Engineer: A single tryptophan stands out among the residues at this site, on a stress-response A/B barrel domain-containing protein from Tremellomycetes.

The target is: MGKIVHIVLWKLKGPIANHEVAKEAISALYKVPGAEVMKLGPPLLDGRAKGFNWGLYSIFSSAEALQKYAVSEAHVKVVENNVKPNVEDLIAYDFELDE

The starting minibinder, 82 residues long, is: SEIERLRREYRREAERQLESIEKAFRKGEAKSSVYRKMSDLLSLLEENRPDLAADNPELRRFAREVLRRLARIFNVLNPFSV

Predicted starting complex, target first:
């Protein structure tokens, strides 16, 4: 069983003036342990992004590791305090890397 | 064999923990309690994957089913999460 790519795309709430504060709040995810790789960034080309304007790319060693991260106290707190207040919509998309 | 005995014990313990999680969820225990139980079961699956489950198709299917049932509970408890 291979590593997992965990992708989250967000629509940030409110006018553009609010977005830098939102991105800073969401960056608290970097402090949550469990991922082998974790990167946040904007769309390179927003014309095809369908209004999603912030993204997470991450790698986990297994599906178990990803789900353990998801239920962890640190993750749940960051989602409640830092992510949910700043986003109006999201797409989560996970897939397994070939071995 | 010794490995088949260890596989049966692993499966039995994982089933016991899953049942405990599902009971805690049905009883309306605090989300933090349910998440902690989930974390423990996920650690058990992760720890036993290389030696017991990785080359056993039945145990791989079992682990995927456990993950699926845990994900259903998590999505109810935290429907806006990821």
């Amino acid at each position: 069983m291979g590593k997992i790519v965990h992708i989250v795309l967000w629509k940030l709430k409110g006018p553009i003036a609010n977005h830098e504060v939102a991105k800073e709040a969401i960056s608290a995810l970097y402090k949550v342990p469990g991922a082998e790789v974790m990167k946040l960034g904007p769309p390179l080309l927003d014309g095809r992004a369908k209004g999603f304007n912030w993204g997470l790319y991450s790698i986990f060693s297994s599906a178990e590791a990803l789900q353990k991260y998801a239920v962890s106290e640190a993750h749940v707190k960051v989602v409640e305090n830092n992510v949910k207040p700043n986003v109006e919509d999201l797409i989560a998309y996970d897939f397994e890397l070939d071995e | 064999s010794e490995i088949e005995r260890l596989r049966r014990e692993y499966r039995r313990e994982a089933e016991r923990q899953l049942e405990s999680i599902e009971k805690a969820f049905r009883k309306g225990e605090a989300k933090s309690s349910v998440y902690r139980k989930m974390s423990d079961l996920l650690s058990l699956l992760e720890e036993n994957r290389p030696d017991l489950a990785a080359d056993n198709p039945e145990l791989r299917r079992f682990a995927r089913e456990v993950l699926r049932r845990l994900a259903r509970i998590f999505n109810v408890l935290n429907p806006f999460s990821v």

How do they meet?

Analyst: All structures and outcomes here are computed predictions, with nothing measured in a lab. The binder's second and third helices lie against a helical stretch of the target that includes E64, Q67, K68 and V71, while its tail reaches the target's V8 and L90.

Engineer: In the binder's second helix, S39 only grazes target K68 and V71. Could S39E weaken the interaction?

Analyst: Unlikely; predicted binding stays similar. The glutamate packs against both residues, but binder V82 loses its contact with target V8. The starting design remains the baseline.

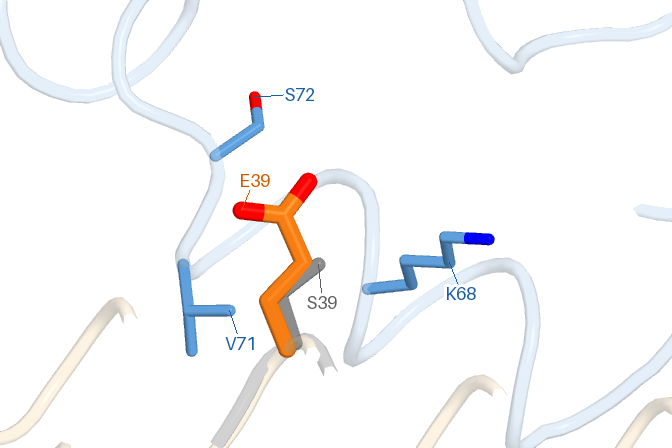
S39E with target K68, V71 and S72, showing the old side chain in gray, the new one in orange and target residues in blue. These views use one predicted model apiece and draw its polar contacts as dashes; the discussion ignores those that don't recur across predictions.

Engineer: Binder L42, on the same helix, rests against target Q67 and K68. Does L42H push affinity up or down?

Analyst: Far down, in the prediction, so leucine stays. No reliable bound arrangement emerges. A polar ring is probably a poor substitute for leucine against the hydrocarbon stems of those side chains.

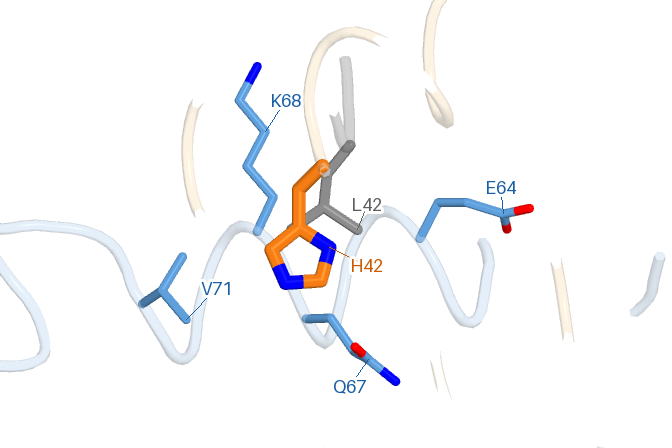
L42H with target E64, Q67, K68 and V71.

Engineer: One turn along, binder L45 leans on target E64. Would swapping the baseline for L45Y improve our hit?

Analyst: No, it's a predicted setback, and the edit is dropped. The binder's placement becomes uncertain, so I can only suggest that the ring is too bulky here.

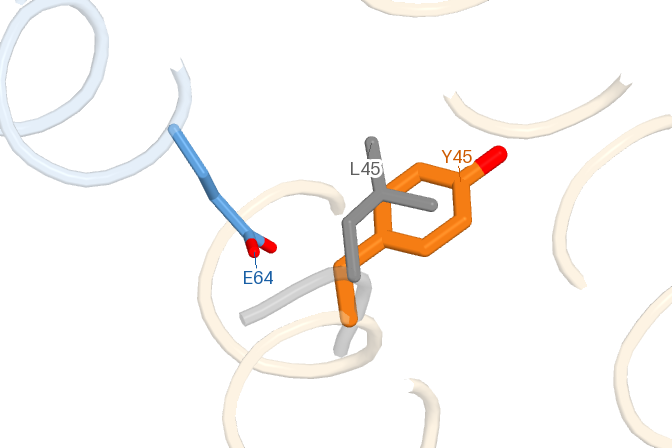
L45Y beside target E64.

Engineer: The binder's terminal residue, V82, touches V8 in a target strand. Suppose V82S were present. Would this become a poorer binder?

Analyst: No, a better one by prediction, and it becomes the baseline. The backbone of S82 hydrogen-bonds to target H6, Y69 and H75, and the residue nestles against L29 and that tryptophan, W10. A small polar residue may settle more comfortably among those hydrogen-bonding rings.

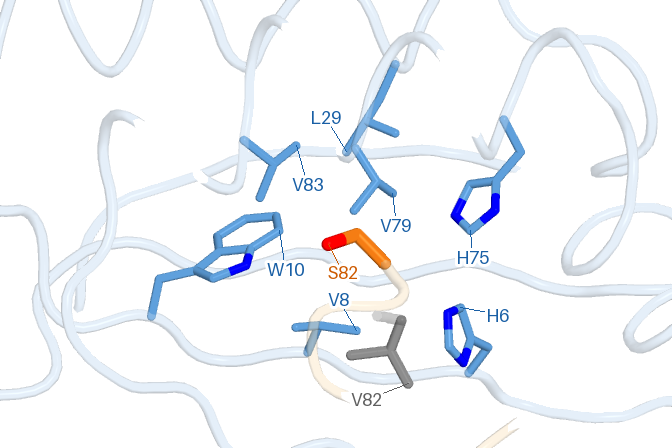
V82S with target residues including H6, V8, W10, L29 and H75.

Engineer: Back to binder L42, against target Q67 and K68. Will L42R let the binder engage more strongly?

Analyst: No, it is expected to engage far less strongly, and the baseline holds. There is no dependable docked structure. Arginine would plausibly crowd the helix and put positive charge beside target K68.

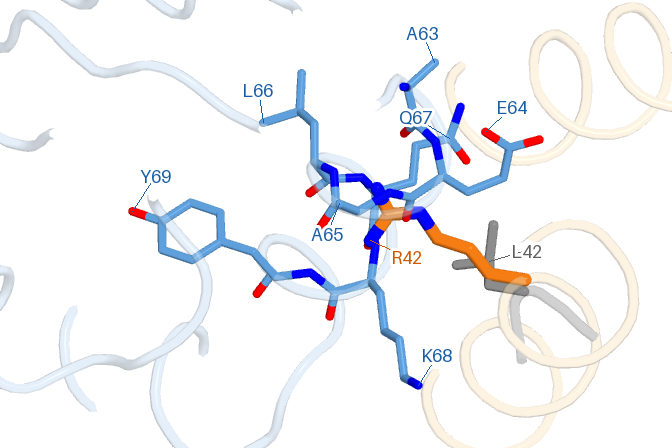
L42R laid onto the earlier design's pose, with target residues A63 through Y69.

Engineer: N78, in the binder's tail loop, just brushes target V76 and V79. What does N78L do to the strength of the complex?

Analyst: Nothing notable is predicted, so N78 stays. Leucine does pack against both valines, but the extra hydrophobic contact brings no evident benefit.

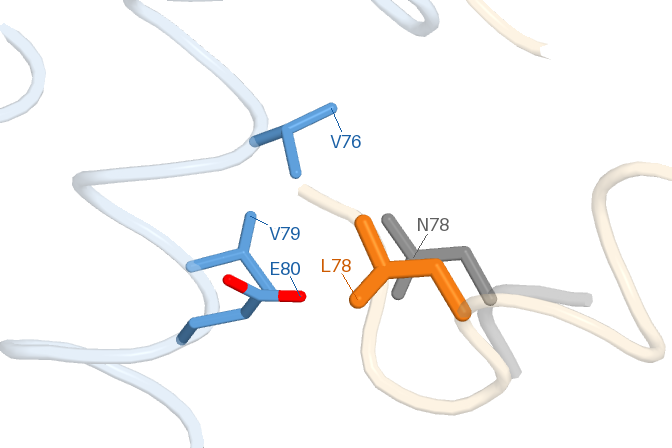
N78L with target V76, V79 and E80.

Engineer: Binder L45 still lies against target E64. Could L45Q weaken the interaction?

Analyst: Unlikely; it is predicted to strengthen it. Glutamine keeps the packing and adds a hydrogen bond to target E64, so an amide probably suits that carboxylate better than plain hydrocarbon does. The baseline is now L45Q+V82S.

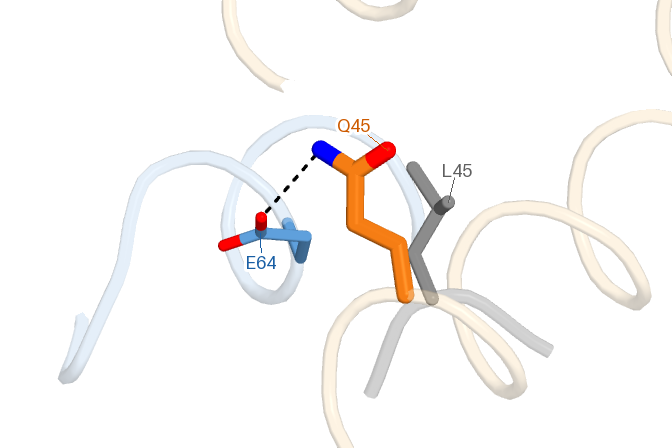
L45Q beside target E64.

Engineer: Next door, binder E46 touches target E64 and forms a salt bridge with target K68. I'd welcome your opinion on whether E46N moves affinity up or down.

Analyst: Sharply down, as modelled, so E46 is kept. Asparagine holds no steady contact with the target. Binder Y35 also loses target V71, while binder L42 loses its packing and Q45 its hydrogen bond with target E64. The salt bridge may hold the whole helix in position.

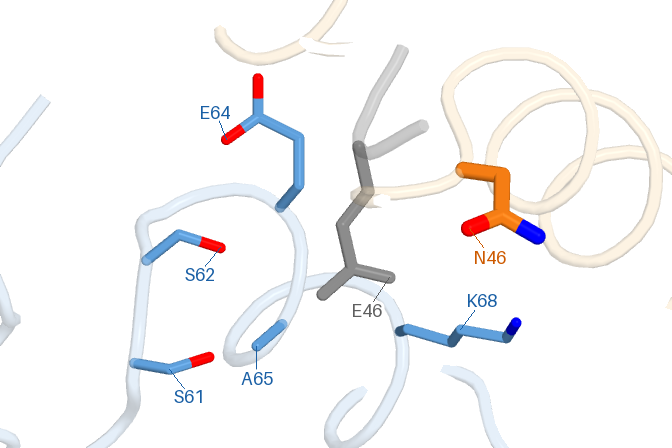
E46N with target S61, S62, E64, A65 and K68.

Engineer: In the binder's third helix, L70 hardly reaches target Q67. Would trading the baseline for L70H be an improvement?

Analyst: No, it's a lateral change in the prediction and isn't kept. Histidine only skims target Q67 and V71. Binder S82 gains packing and a hydrogen bond with target W10, but binder L67 loses its contact with target A63 and its backbone hydrogen bond to Q67. Those shifts may cancel.

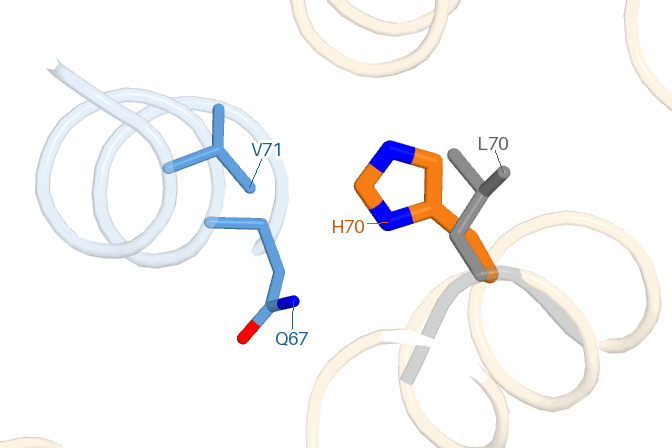
L70H with target Q67 and V71.

Engineer: Binder R64, also in the third helix, has a glancing contact with target E96. Would R64E make it a poorer binder?

Analyst: No, it is expected to be about as good, and the baseline stands. The new glutamate only grazes target M1, suggesting a peripheral position where charge matters little.

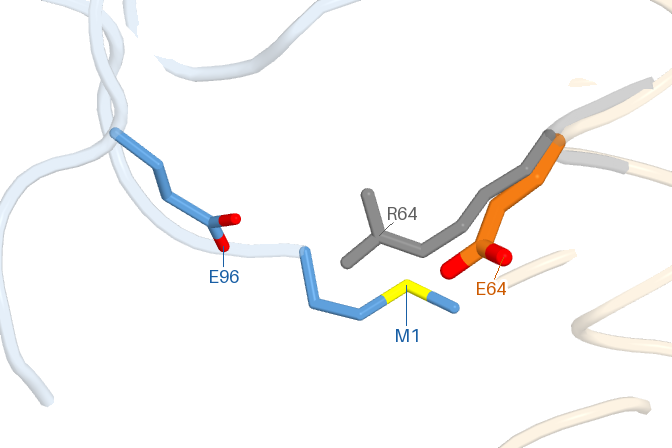
The binder edit R64E with target M1 and E96.

Engineer: Further along that helix, binder F74 covers target A70 and V71. Will F74Y let it engage more strongly?

Analyst: No, about as strongly, by prediction, so the edit is set aside. Tyrosine retains both contacts and adds a hydrogen bond to the backbone of target A70, with no apparent net gain.

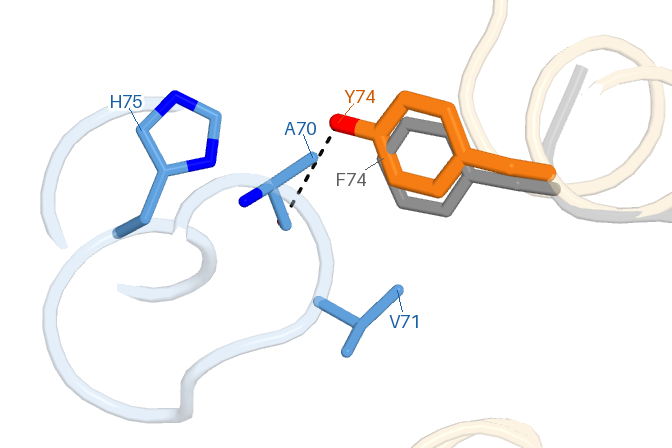
F74Y with target A70, V71 and H75.

Engineer: S81, in the binder's tail, lightly touches target A70, H75, V79 and L90. What does S81D do to the complex?

Analyst: Nothing notable to its computed strength, and S81 stays. Aspartate lies against target A92, and binder S82 gains a hydrogen bond to target H75. The cost of stripping water from a charge may offset those contacts.

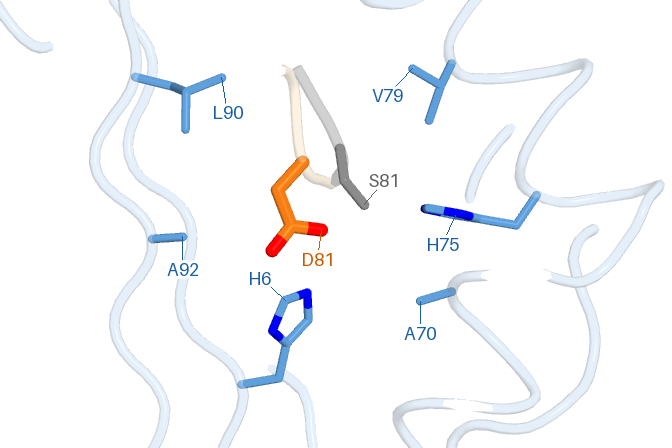
S81D with target residues including A70, H75, L90 and A92.

Engineer: Binder R49, in the second helix, touches target M1 and makes a salt bridge with target E64. Could R49W weaken the interaction?

Analyst: Unlikely; modelled binding is similar, leaving the baseline unchanged. Tryptophan keeps the M1 contact and gives up the salt bridge, so this charge pair seems more dispensable than the one made by binder E46.

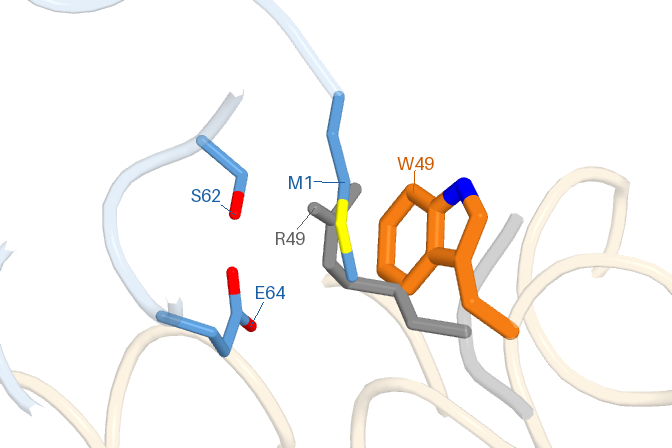
R49W with target M1, S62 and E64.

Engineer: Binder Q45 both packs against target E64 and hydrogen-bonds to it. Does Q45M push affinity up or down?

Analyst: Down, in the prediction, so glutamine remains. Methionine is similar in length and preserves the packing, but the hydrogen bond is gone. That points to the amide as the useful part of Q45.

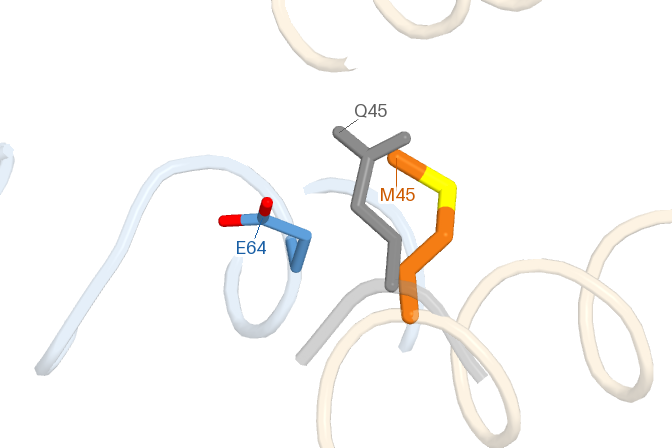
Q45M beside target E64.

Engineer: Return to binder F74, lying over target A70 and V71. Would swapping the baseline for F74Q improve our hit?

Analyst: Yes, a predicted improvement, and it joins the baseline. Glutamine gives up the ring's packing and hydrogen-bonds to the backbone of target A70, while binder S82 gains packing and a hydrogen bond with target W10. Tyrosine reaches the same backbone without benefit, so that bond alone is an unlikely explanation. A slimmer, flexible side chain may let the tail seat better.

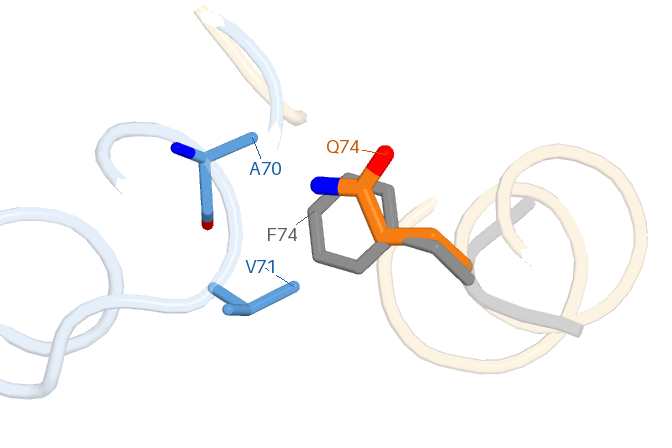
F74Q with target A70 and V71.

Engineer: Binder S82 now has those W10 contacts, plus backbone hydrogen bonds to target H6, Y69 and H75. Suppose S82V were present. Would this be a poorer binder?

Analyst: Yes, a poorer one as modelled, so serine stays. Valine keeps the backbone bonds and packs against target V8, W10, L29 and V83, but loses the hydrogen bond to W10. The backbone bonds therefore don't require serine, whose advantage here probably comes from its hydroxyl or smaller size.

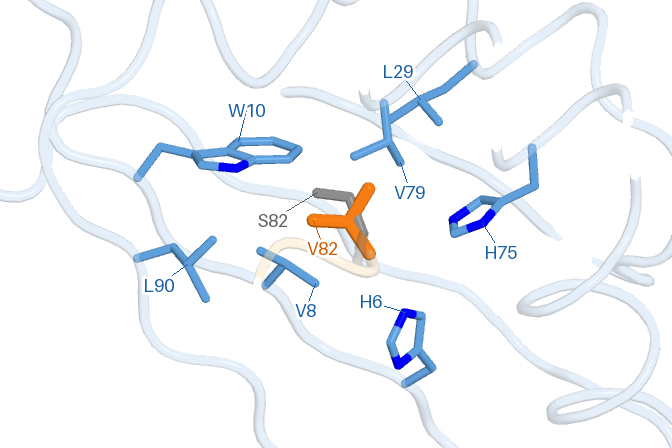
S82V with target residues including H6, V8, W10, L29 and H75.

Engineer: In this baseline, binder R64 rests on target M1. Will R64W let it engage more strongly?

Analyst: No, predicted strength is about the same, and R64 is retained. Tryptophan contacts target A63 as well as M1, but covering more of this edge appears to add little.

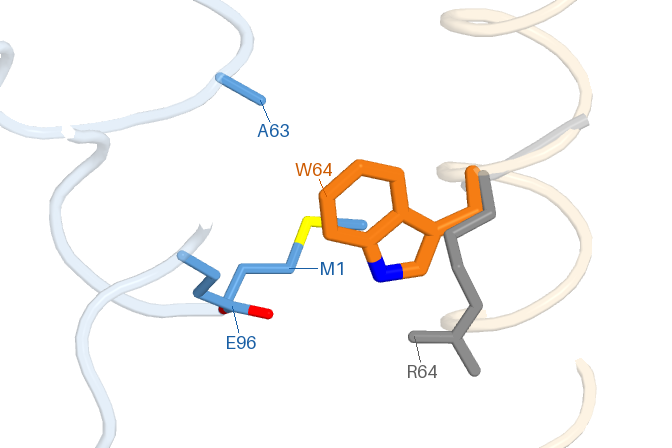
R64W with target M1, A63 and E96.

Engineer: Binder L70 still only brushes target Q67. What does L70N do to the strength of the complex?

Analyst: Nothing notable in the prediction, so it isn't adopted. Asparagine touches Q67 just as faintly. Binder E46 gains a hydrogen bond to target S62 while binder Q74 loses its bond to target A70, possibly an even trade.

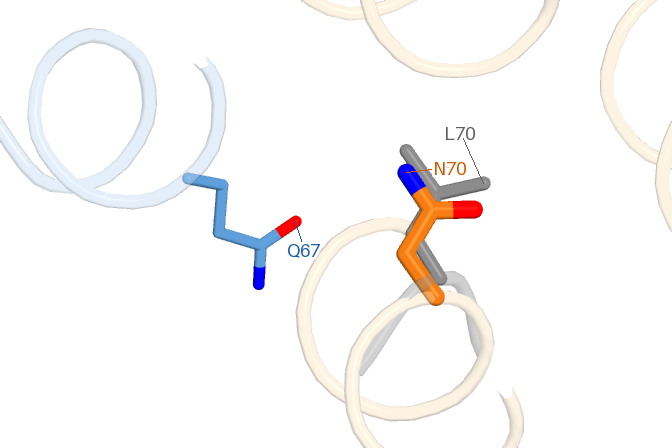
L70N beside target Q67.

Engineer: Binder L42 now sits among target E64, Q67 and K68. Could L42D weaken the interaction?

Analyst: Yes, it is predicted to weaken it greatly, and leucine is kept. The design has no trustworthy bound position. Aspartate would shorten the side chain and bring negative charge near target E64. Since histidine and arginine also fare badly, the likely common cause is the loss of leucine's nonpolar fit.

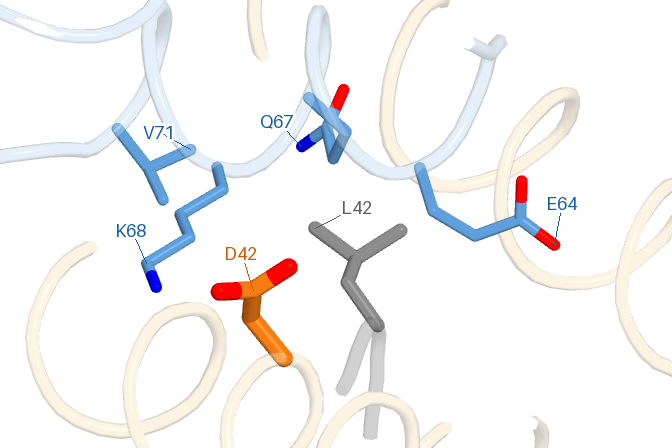
L42D with target E64, Q67, K68 and V71.

Engineer: Which design comes out best overall?

Analyst: L45Q+F74Q+V82S, which is predicted to bind far better than the start and has a confidently modelled interface.

Its sequence is: SEIERLRREYRREAERQLESIEKAFRKGEAKSSVYRKMSDLLSLQEENRPDLAADNPELRRFAREVLRRLARIQNVLNPFSS

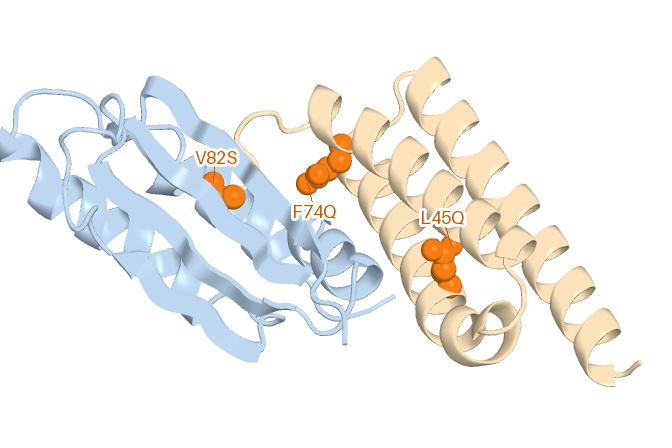
The whole final complex, with the target pale blue, the binder pale orange and the side chains changed by L45Q+F74Q+V82S as orange spheres.

Engineer: What does this target want from a binder?

Analyst: The predictions favor a nonpolar center with well-placed polar partners around it. On the binder, that means leucine at 42 against target E64, Q67 and K68, glutamate at 46 pairing with target K68, and glutamine at 45 bonding to target E64. They also favor glutamine over an aromatic ring at 74, by the backbone of target A70, and a small, polar serine at 82 beside target W10. Binder Y35, M38, S43, L67 and F80 supply further contacts, though no edit tests them.

The predictions argue against polar or charged replacements at binder position 42, a shorter neutral residue at 46, tyrosine or hydrophobic chains at 45, and valine at 82. The edits at binder positions 39, 49, 64, 70, 78 and 81 make little computed difference, even where they add contacts.